Researcher: The binder covers a largely helical surface of flowering-plant 40S ribosomal protein S12, where leucines and alanines lie among charged side chains.

The target sequence is MSGEDAPVAEAPAPALGEPMDIMTALQLVLRKSRAHGGLARGLHEAAKVIEKHAAQLCVLAEDCDQADYVKLVKALCADHNVSLITVPSAKTLGEWAGLCKIDSEGKARKVVGCACVVVKDYGEESEGLHIVQEYVKSH

The starting 65-residue minibinder is GNEEEEEKEEMKEQIVRELILILEDVEDKTILRLAAIIIRRNGWKVSKRTRKRVEEVLKELEEEQ

Predicted structure:
């Protein structure tokens, strides 16, 4: 448990009549996976899940200053046939993965950046999950 | 500022820690080799034990080529 009573920031609801965008869907998927205990956070945990062939999705932040790290994650996913989605910001990914403190107003504070997370168990089914799964099939 | 620079340094330190854990705990040879290459290429300061592990992994790569 990352905290006894810390609220999790909620993904924005999709607008009426519009499909949820991929980043919003991804945020929801990661939130649900984290709540279910199916989220590996950080490269070491991700590598363990991937080598055991238990990874369903890898999420990589591309703003990492370490280009070789980005290449490592991409190569690893390709070698193990793990679906990969990139996001632009390690701070955003860290926030979505729960590597932060939530203040009394429900906003994330002291976000620890996270360059890589892996989902081994999606947890609850959701509209976001269907969007993410369709996205990775077409990319 | 100072906060932005500290955040980048913290991210680098986190990455180094994760790579060290990979060298100690992961069995997949491809992952091990990439982690070792990254540490050597970037010249990061690591313990004697970690340095030895990096060289062991890289020596295995050379022998398989």
């Amino acid at each position: 448990m990352s905290g006894e009573d810390a609220p999790v920031a909620e993904a924005p609801a999709p607008a009426l009549g519009e499909p949820m965008d991929i980043m919003t869907a991804l945020q929801l998927v990661l939130r649900k996976s984290r709540a279910h205990g199916g989220l590996a956070r950080g490269l070491h945990e991700a590598a363990k899940v991937i080598e055991k062939h238990a990874a369903q999705l890898c999420v990589l932040a591309e703003d990492c200053d370490q280009a070789d790290y980005v290449k490592l994650v991409k190569a690893l996913c390709a070698d193990h046939n793990v679906s990969l989605i990139t996001v632009p910001s390690a701070k955003t990914l860290g926030e979505w993965a729960g590597l932060c403190k939530i203040d009394s107003e429900g906003k994330a504070r002291k976000v620890v950046g996270c360059a890589c997370v892996v989902v081994k168990d999606y947890g609850e089914e959701s509209e976001g999950l269907h969007i993410v799964q369709e996205y990775v099939k077409s990319h | 500022g100072n906060e932005e620079e500290e955040e980048k340094e913290e991210m680098k330190e986190q990455i180094v820690r994760e790579l060290i854990l990979i060298l100690e705990d992961v069995e997949d040879k491809t992952i091990l080799r990439l982690a070792a290459i990254i540490i050597r290429r970037n010249g990061w300061k690591v313990s004697k034990r970690t340095r030895k592990r990096v060289e062991e992994v890289l020596k295995e790569l050379e022998e398989e080529q």

Modeller: Its first two helices and their connecting loop meet that surface. Every structure and binding outcome here comes from computation, not experiment. Each round edits the binder and is judged against the best design so far, which changes only after an improvement.

Researcher: Is binding stronger with aspartate in place of Glu7, valine in place of Ile22 and methionine in place of Leu34?

Modeller: No, it is predicted to be about the same, so the starting design stays. Asp7 adds a salt bridge to target Lys110 and Met34 reaches target Ala75, while the smaller Val22 loses target Ala47. These changes may offset one another.

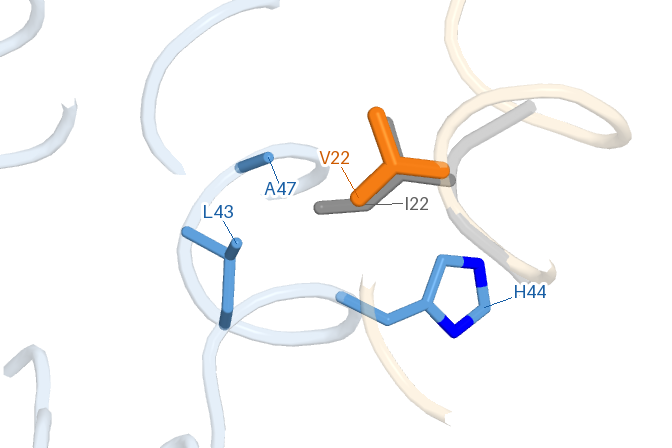
Valine (orange) in place of Ile22 (gray), with target Leu43, His44 and Ala47 (blue). In every panel, a dashed line is a polar contact in that particular model; a bond that most other predictions lack is treated as absent in the text.

Researcher: Gain, loss or no change from alanine in place of Val26, lysine in place of Glu27 and tyrosine in place of Arg33?

Modeller: A predicted loss. Binder loop positions 25 and 26 stop resting against target Lys48, perhaps because alanine is too small. Lys27 keeps the backbone hydrogen bond to target Glu51, and position 33 has no steady contact either way.

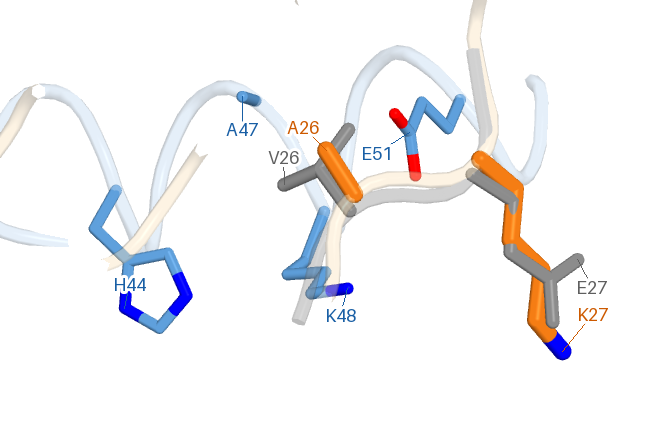
Alanine and lysine in place of Val26 and Glu27, with target Lys48 and Glu51.

Researcher: How would you classify phenylalanine in place of Gln14, threonine in place of Ile15, and methionines in place of Ile31 and Arg41?

Modeller: Predicted binding is greatly decreased, with no reliable placement. The original isoleucines cover target Gln66, Tyr69, Ala47 and Leu76, Gln14 hydrogen-bonds to target Gly113, and Arg41 pairs with target Asp68. No single edit can be blamed.

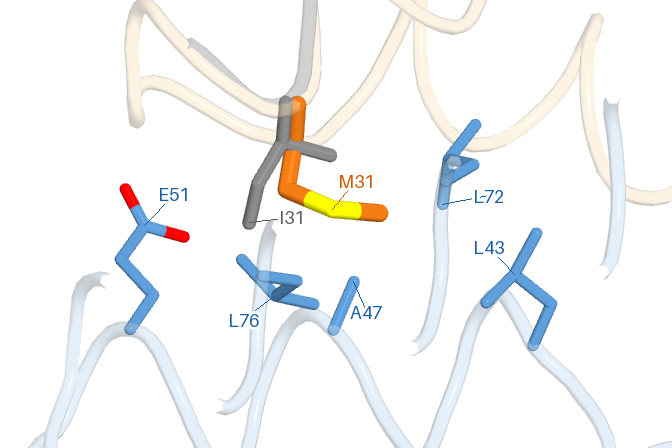
Methionine in place of Ile31, with target Ala47 and Leu76.

Researcher: Is binding stronger with serine in place of Gln14, proline in place of Ile22, arginine in place of Asp28 and tryptophan in place of Leu34?

Modeller: No, it is predicted to be far weaker, and the arrangement is uncertain. Proline may distort the first helix beside target Leu43 and His44, and tryptophan may crowd target Leu72.

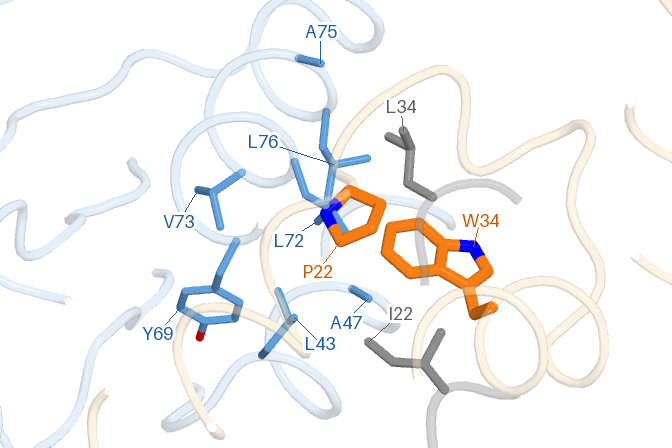
Proline and tryptophan in place of Ile22 and Leu34, overlaid on the earlier pose, with target Leu43 and Leu72.

Researcher: Gain, loss or no change from alanine in place of Lys8, glutamate in place of Ile22 and proline in place of Asp28?

Modeller: A large predicted loss, without a dependable structure. Glutamate plausibly brings charge into a nonpolar contact, and proline cannot reproduce Asp28's hydrogen bonds to target Glu51 and His80.

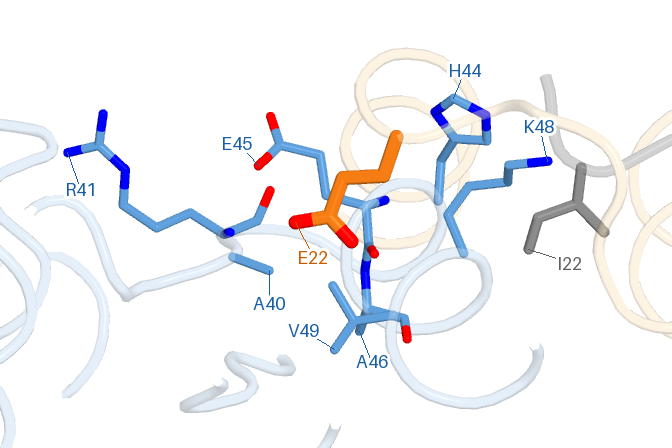
Glutamate in place of Ile22, overlaid on the earlier pose, with target His44 and Lys48.

Researcher: Classify arginines in place of Lys8 and Thr30, with methionines in place of Leu34 and Ile38.

Modeller: Predicted binding is increased, and all four carry forward. Arg8 and Arg30 turn glancing contacts with target Asp65 and Asp79 into salt bridges. On the second helix, Met34 adds target Ala75 and Met38 adds target Tyr69. Longer reach may be the shared advantage.

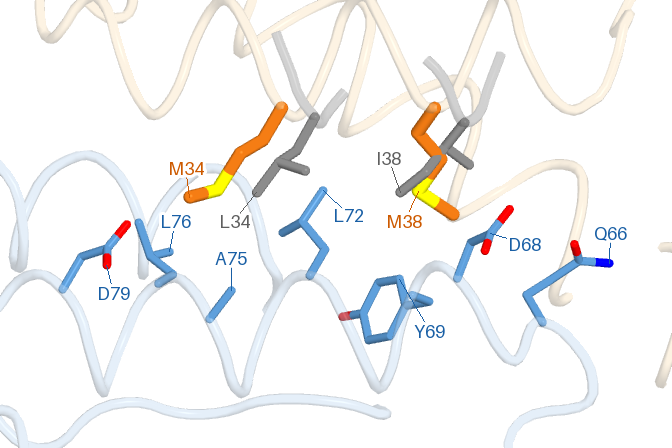
Methionines in place of Leu34 and Ile38, with target Tyr69, Leu72 and Ala75.

Researcher: Is binding stronger with aspartate in place of Glu7, valine in place of Ile22, lysine in place of Glu27 and tyrosine in place of Arg33?

Modeller: Yes, it is predicted to be stronger, and all four stay. Val22 again gives up target Ala47, but Asp7 adds target Lys110, binder Glu10 pairs with target Lys101 and Lys110, and binder Glu18 hydrogen-bonds to target Tyr69. These edits appear in earlier combinations that bring no gain, so context seems to matter.

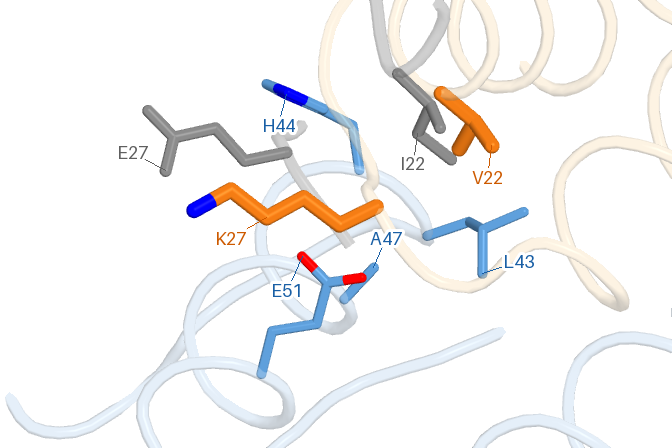
Valine and lysine in place of Ile22 and Glu27, with target Leu43, His44 and Glu51.

Researcher: Gain, loss or no change from histidines in place of Leu21 and Trp44, with glutamine in place of Met34?

Modeller: A large computed loss. His21 still meets target His44, but Gln34 loses target Lys71 and Ala75, and binder position 44 leaves target Gln66. Reduced packing is a likely cause.

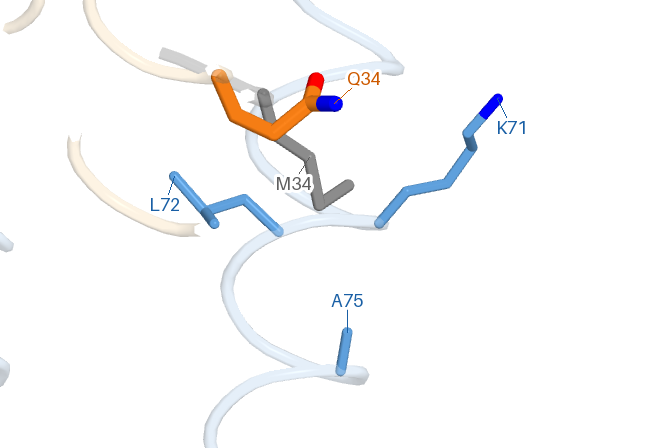
Glutamine in place of Met34, with target Lys71, Leu72 and Ala75.

Researcher: Classify glutamine in place of Glu6, threonine in place of Asp7 and leucine in place of Met38.

Modeller: Modelled binding is decreased. Leu38 retains target Asp68 and Tyr69, but binder positions 7 and 10 lose their salt bridges to target lysines, suggesting that negative charge there helps.

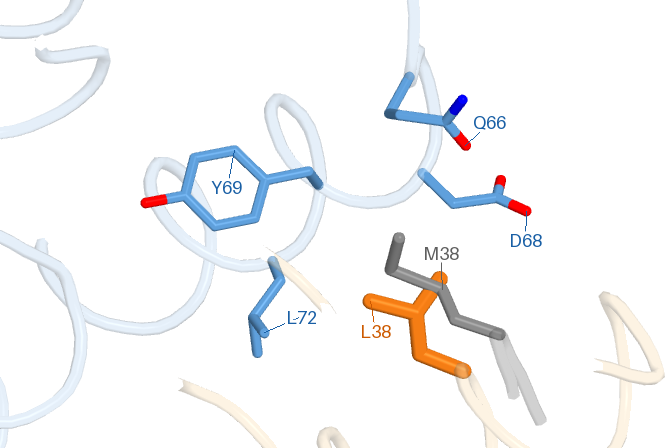
Leucine in place of Met38, with target Asp68 and Tyr69.

Researcher: Is binding stronger with serines in place of Asp7 and Leu19, and arginine in place of Ile31?

Modeller: No, it is expected to be much weaker, with no trustworthy pose. Ile31 sits against target Leu72, Ala75 and Leu76, a greasy patch probably unsuited to arginine. Ser7 also lacks the charge that pairs with target lysines.

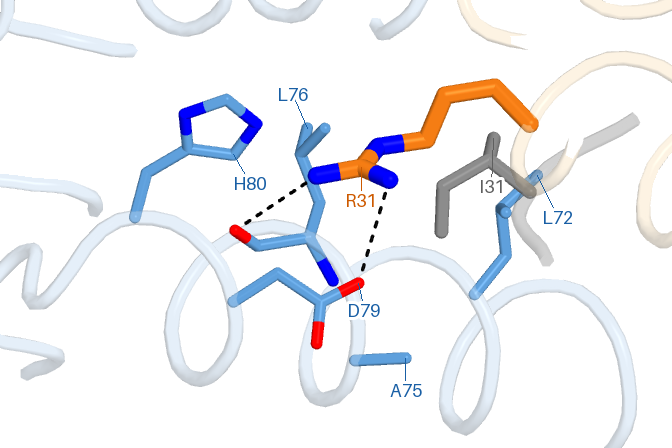
Arginine in place of Ile31, with target Leu72, Ala75 and Leu76.

Researcher: Gain, loss or no change from asparagine in place of Glu3, glutamate in place of Arg8, tryptophan in place of Glu18 and alanine in place of Val22?

Modeller: A large predicted loss, leaving the placement unresolved. Glu8 may repel target Asp65, and tryptophan probably cannot replace Glu18's hydrogen bonds to the target's Tyr69 and Leu43 backbone.

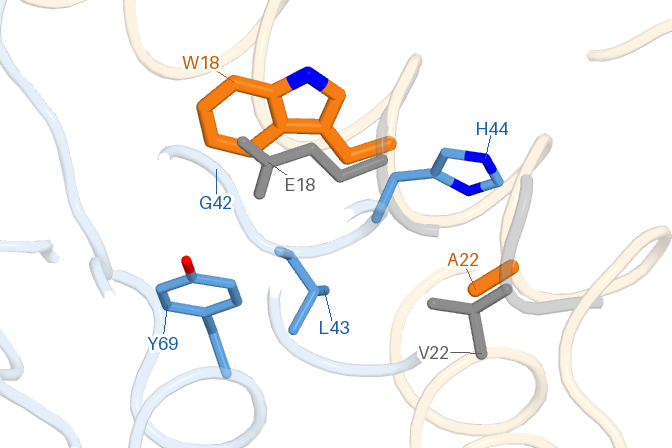
Tryptophan and alanine in place of Glu18 and Val22, with target Leu43, His44 and Tyr69.

Researcher: Classify leucine in place of Ile31, arginine in place of Lys52 and isoleucine in place of Leu58.

Modeller: Computed binding is increased, and all three are kept. Leu31 trades target Ala75 for Leu43 while retaining target Leu72 and Leu76. Its shape may fit better, though the two third-helix edits, which make no steady target contact, could contribute indirectly.

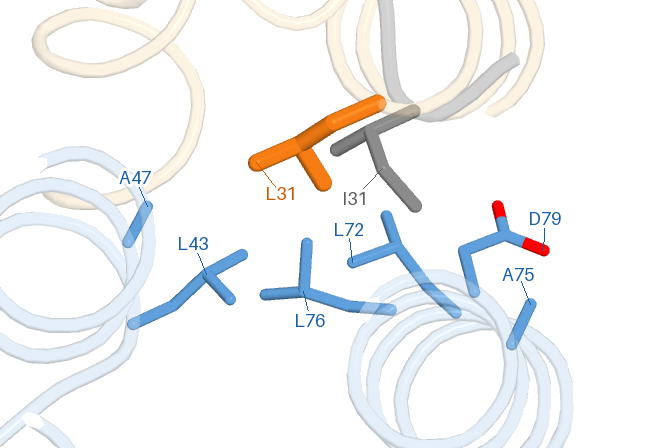
Leucine in place of Ile31, with target Leu43, Leu72 and Leu76.

Researcher: Is binding stronger with tyrosine in place of Glu3, serine in place of Leu19, histidine in place of Leu21 and asparagine in place of Asp25?

Modeller: No, it is predicted to be far weaker, with no clear binding geometry. Leu21 and Asp25 both touch target His44, so their replacements may disturb that site. Ser19 might also loosen the binder's fold.

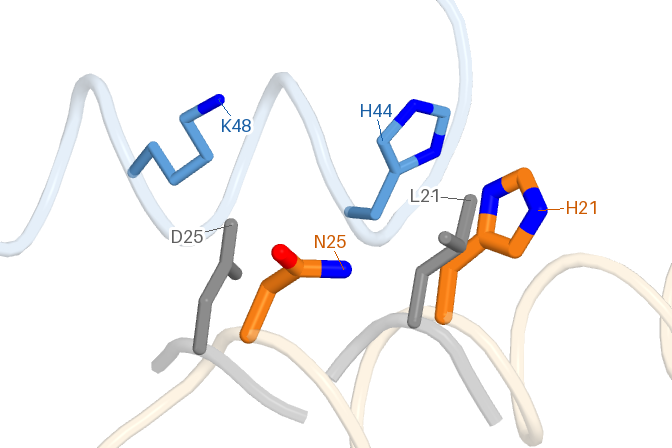
Histidine and asparagine in place of Leu21 and Asp25, with target His44 and Lys48.

Researcher: Gain, loss or no change from asparagines in place of Val22, Arg30 and Trp44, with glutamine in place of Met38?

Modeller: A large modelled loss, and the new contacts are uncertain. Neutral amides probably substitute poorly for the packing against target Leu43, Gln66 and Tyr69, and for the salt bridge to target Asp79.

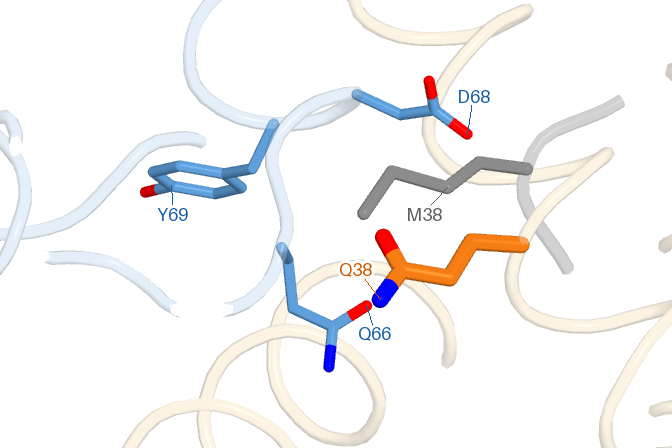
Glutamine in place of Met38, overlaid on the earlier pose, with target Gln66, Asp68 and Tyr69.

Researcher: Classify glutamate in place of Arg8, alanine in place of Val26, arginine in place of Leu32 and asparagine in place of Arg41.

Modeller: Predicted binding is sharply decreased. Salt bridges to target Asp65 and Asp68 vanish, Ala26 loses target Ala47, and the loop drops hydrogen bonds to target Lys48 and His80. Any of these could contribute.

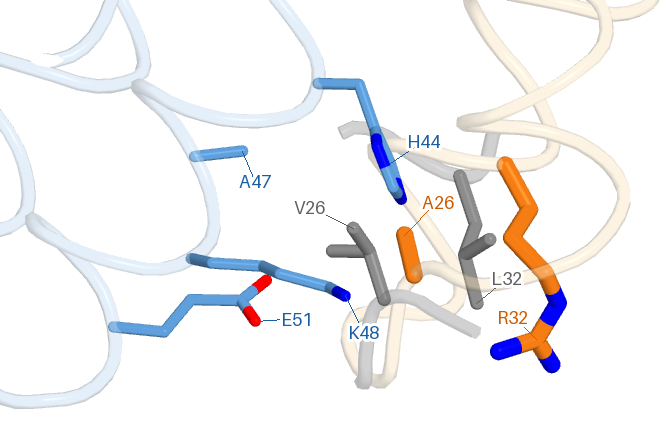
Alanine and arginine in place of Val26 and Leu32, with target Ala47, Lys48 and Glu51.

Researcher: Is binding stronger with valine in place of Arg17, leucine in place of Glu18, glutamine in place of Leu31 and tryptophan in place of Asn42?

Modeller: No, it is expected to be far weaker, and no convincing complex emerges. Leucine cannot make Glu18's side-chain hydrogen bonds, while polar Gln31 is probably a poor match for the target's leucines.

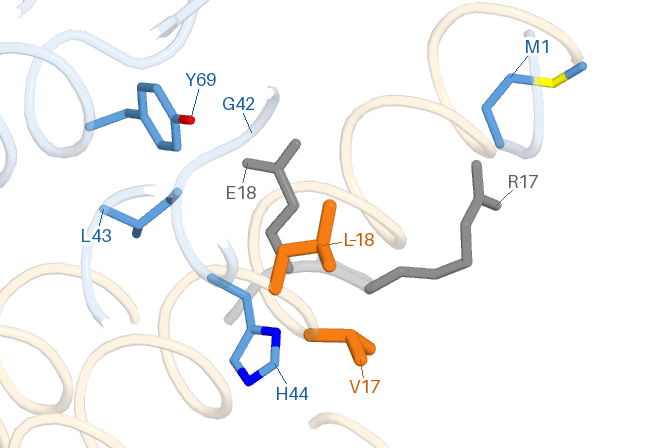
Valine and leucine in place of Arg17 and Glu18, overlaid on the earlier pose, with target Leu43 and Tyr69.

Researcher: Gain, loss or no change from aspartate in place of Glu10, methionine in place of Ile15 and glycine in place of Asp25?

Modeller: A large predicted loss. Asp10 and Met15 retain the earlier partners, but Gly25 loses target His44 and Lys48, and binder Asp28 sits near the like-charged target Glu51. A looser loop may be responsible, though binder Arg8 also loses its salt bridge.

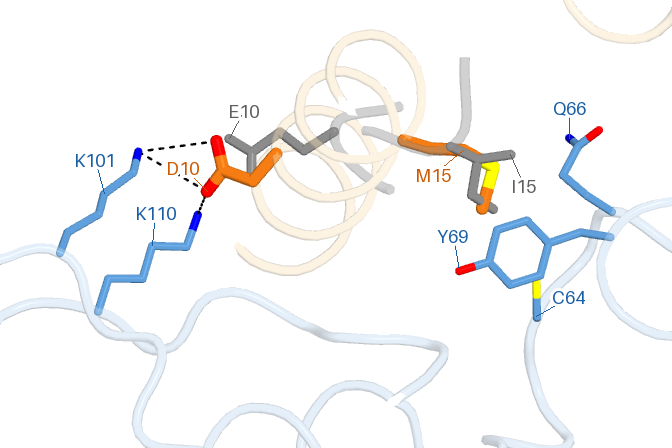
Aspartate and methionine in place of Glu10 and Ile15, with target Gln66, Tyr69, Lys101 and Lys110.

Researcher: Which design is best overall?

Modeller: The one combining the edits of rounds six, seven and twelve, which is predicted to bind far better than the start: GNEEEEDREEMKEQIVRELILVLEDVKDKRLLYMAAIMIRRNGWKVSKRTRRRVEEVIKELEEEQ

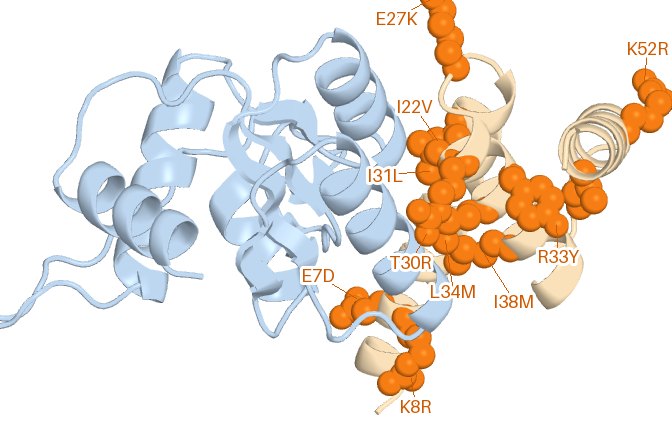
The final complex, with the target pale blue, the binder pale orange and side chains changed from the start as orange spheres.

Researcher: What does this target want from a binder?

Modeller: Edits come in groups, so individual preferences are inferred. The predictions favor a nonpolar center: Leu31 against target Leu43, Leu72 and Leu76, flanked by binder Val22, Val26 and Met34. Binder Ile15, Met38 and Trp44 cover the area around target Gln66 and Tyr69. Hydrogen bonds run from Glu18 to target Leu43 and Tyr69, and from loop Asp25 and Asp28 to target His44, Lys48, Glu51 and His80.

At the rim, they favor acids at binder positions 7 and 10 facing target Lys91 and Lys110, and arginines at 8, 30 and 41 facing target Asp65, Asp79 and Asp68. They disfavor combinations that make the center polar, remove or reverse those rim charges, or put alanine, glycine or proline into the loop.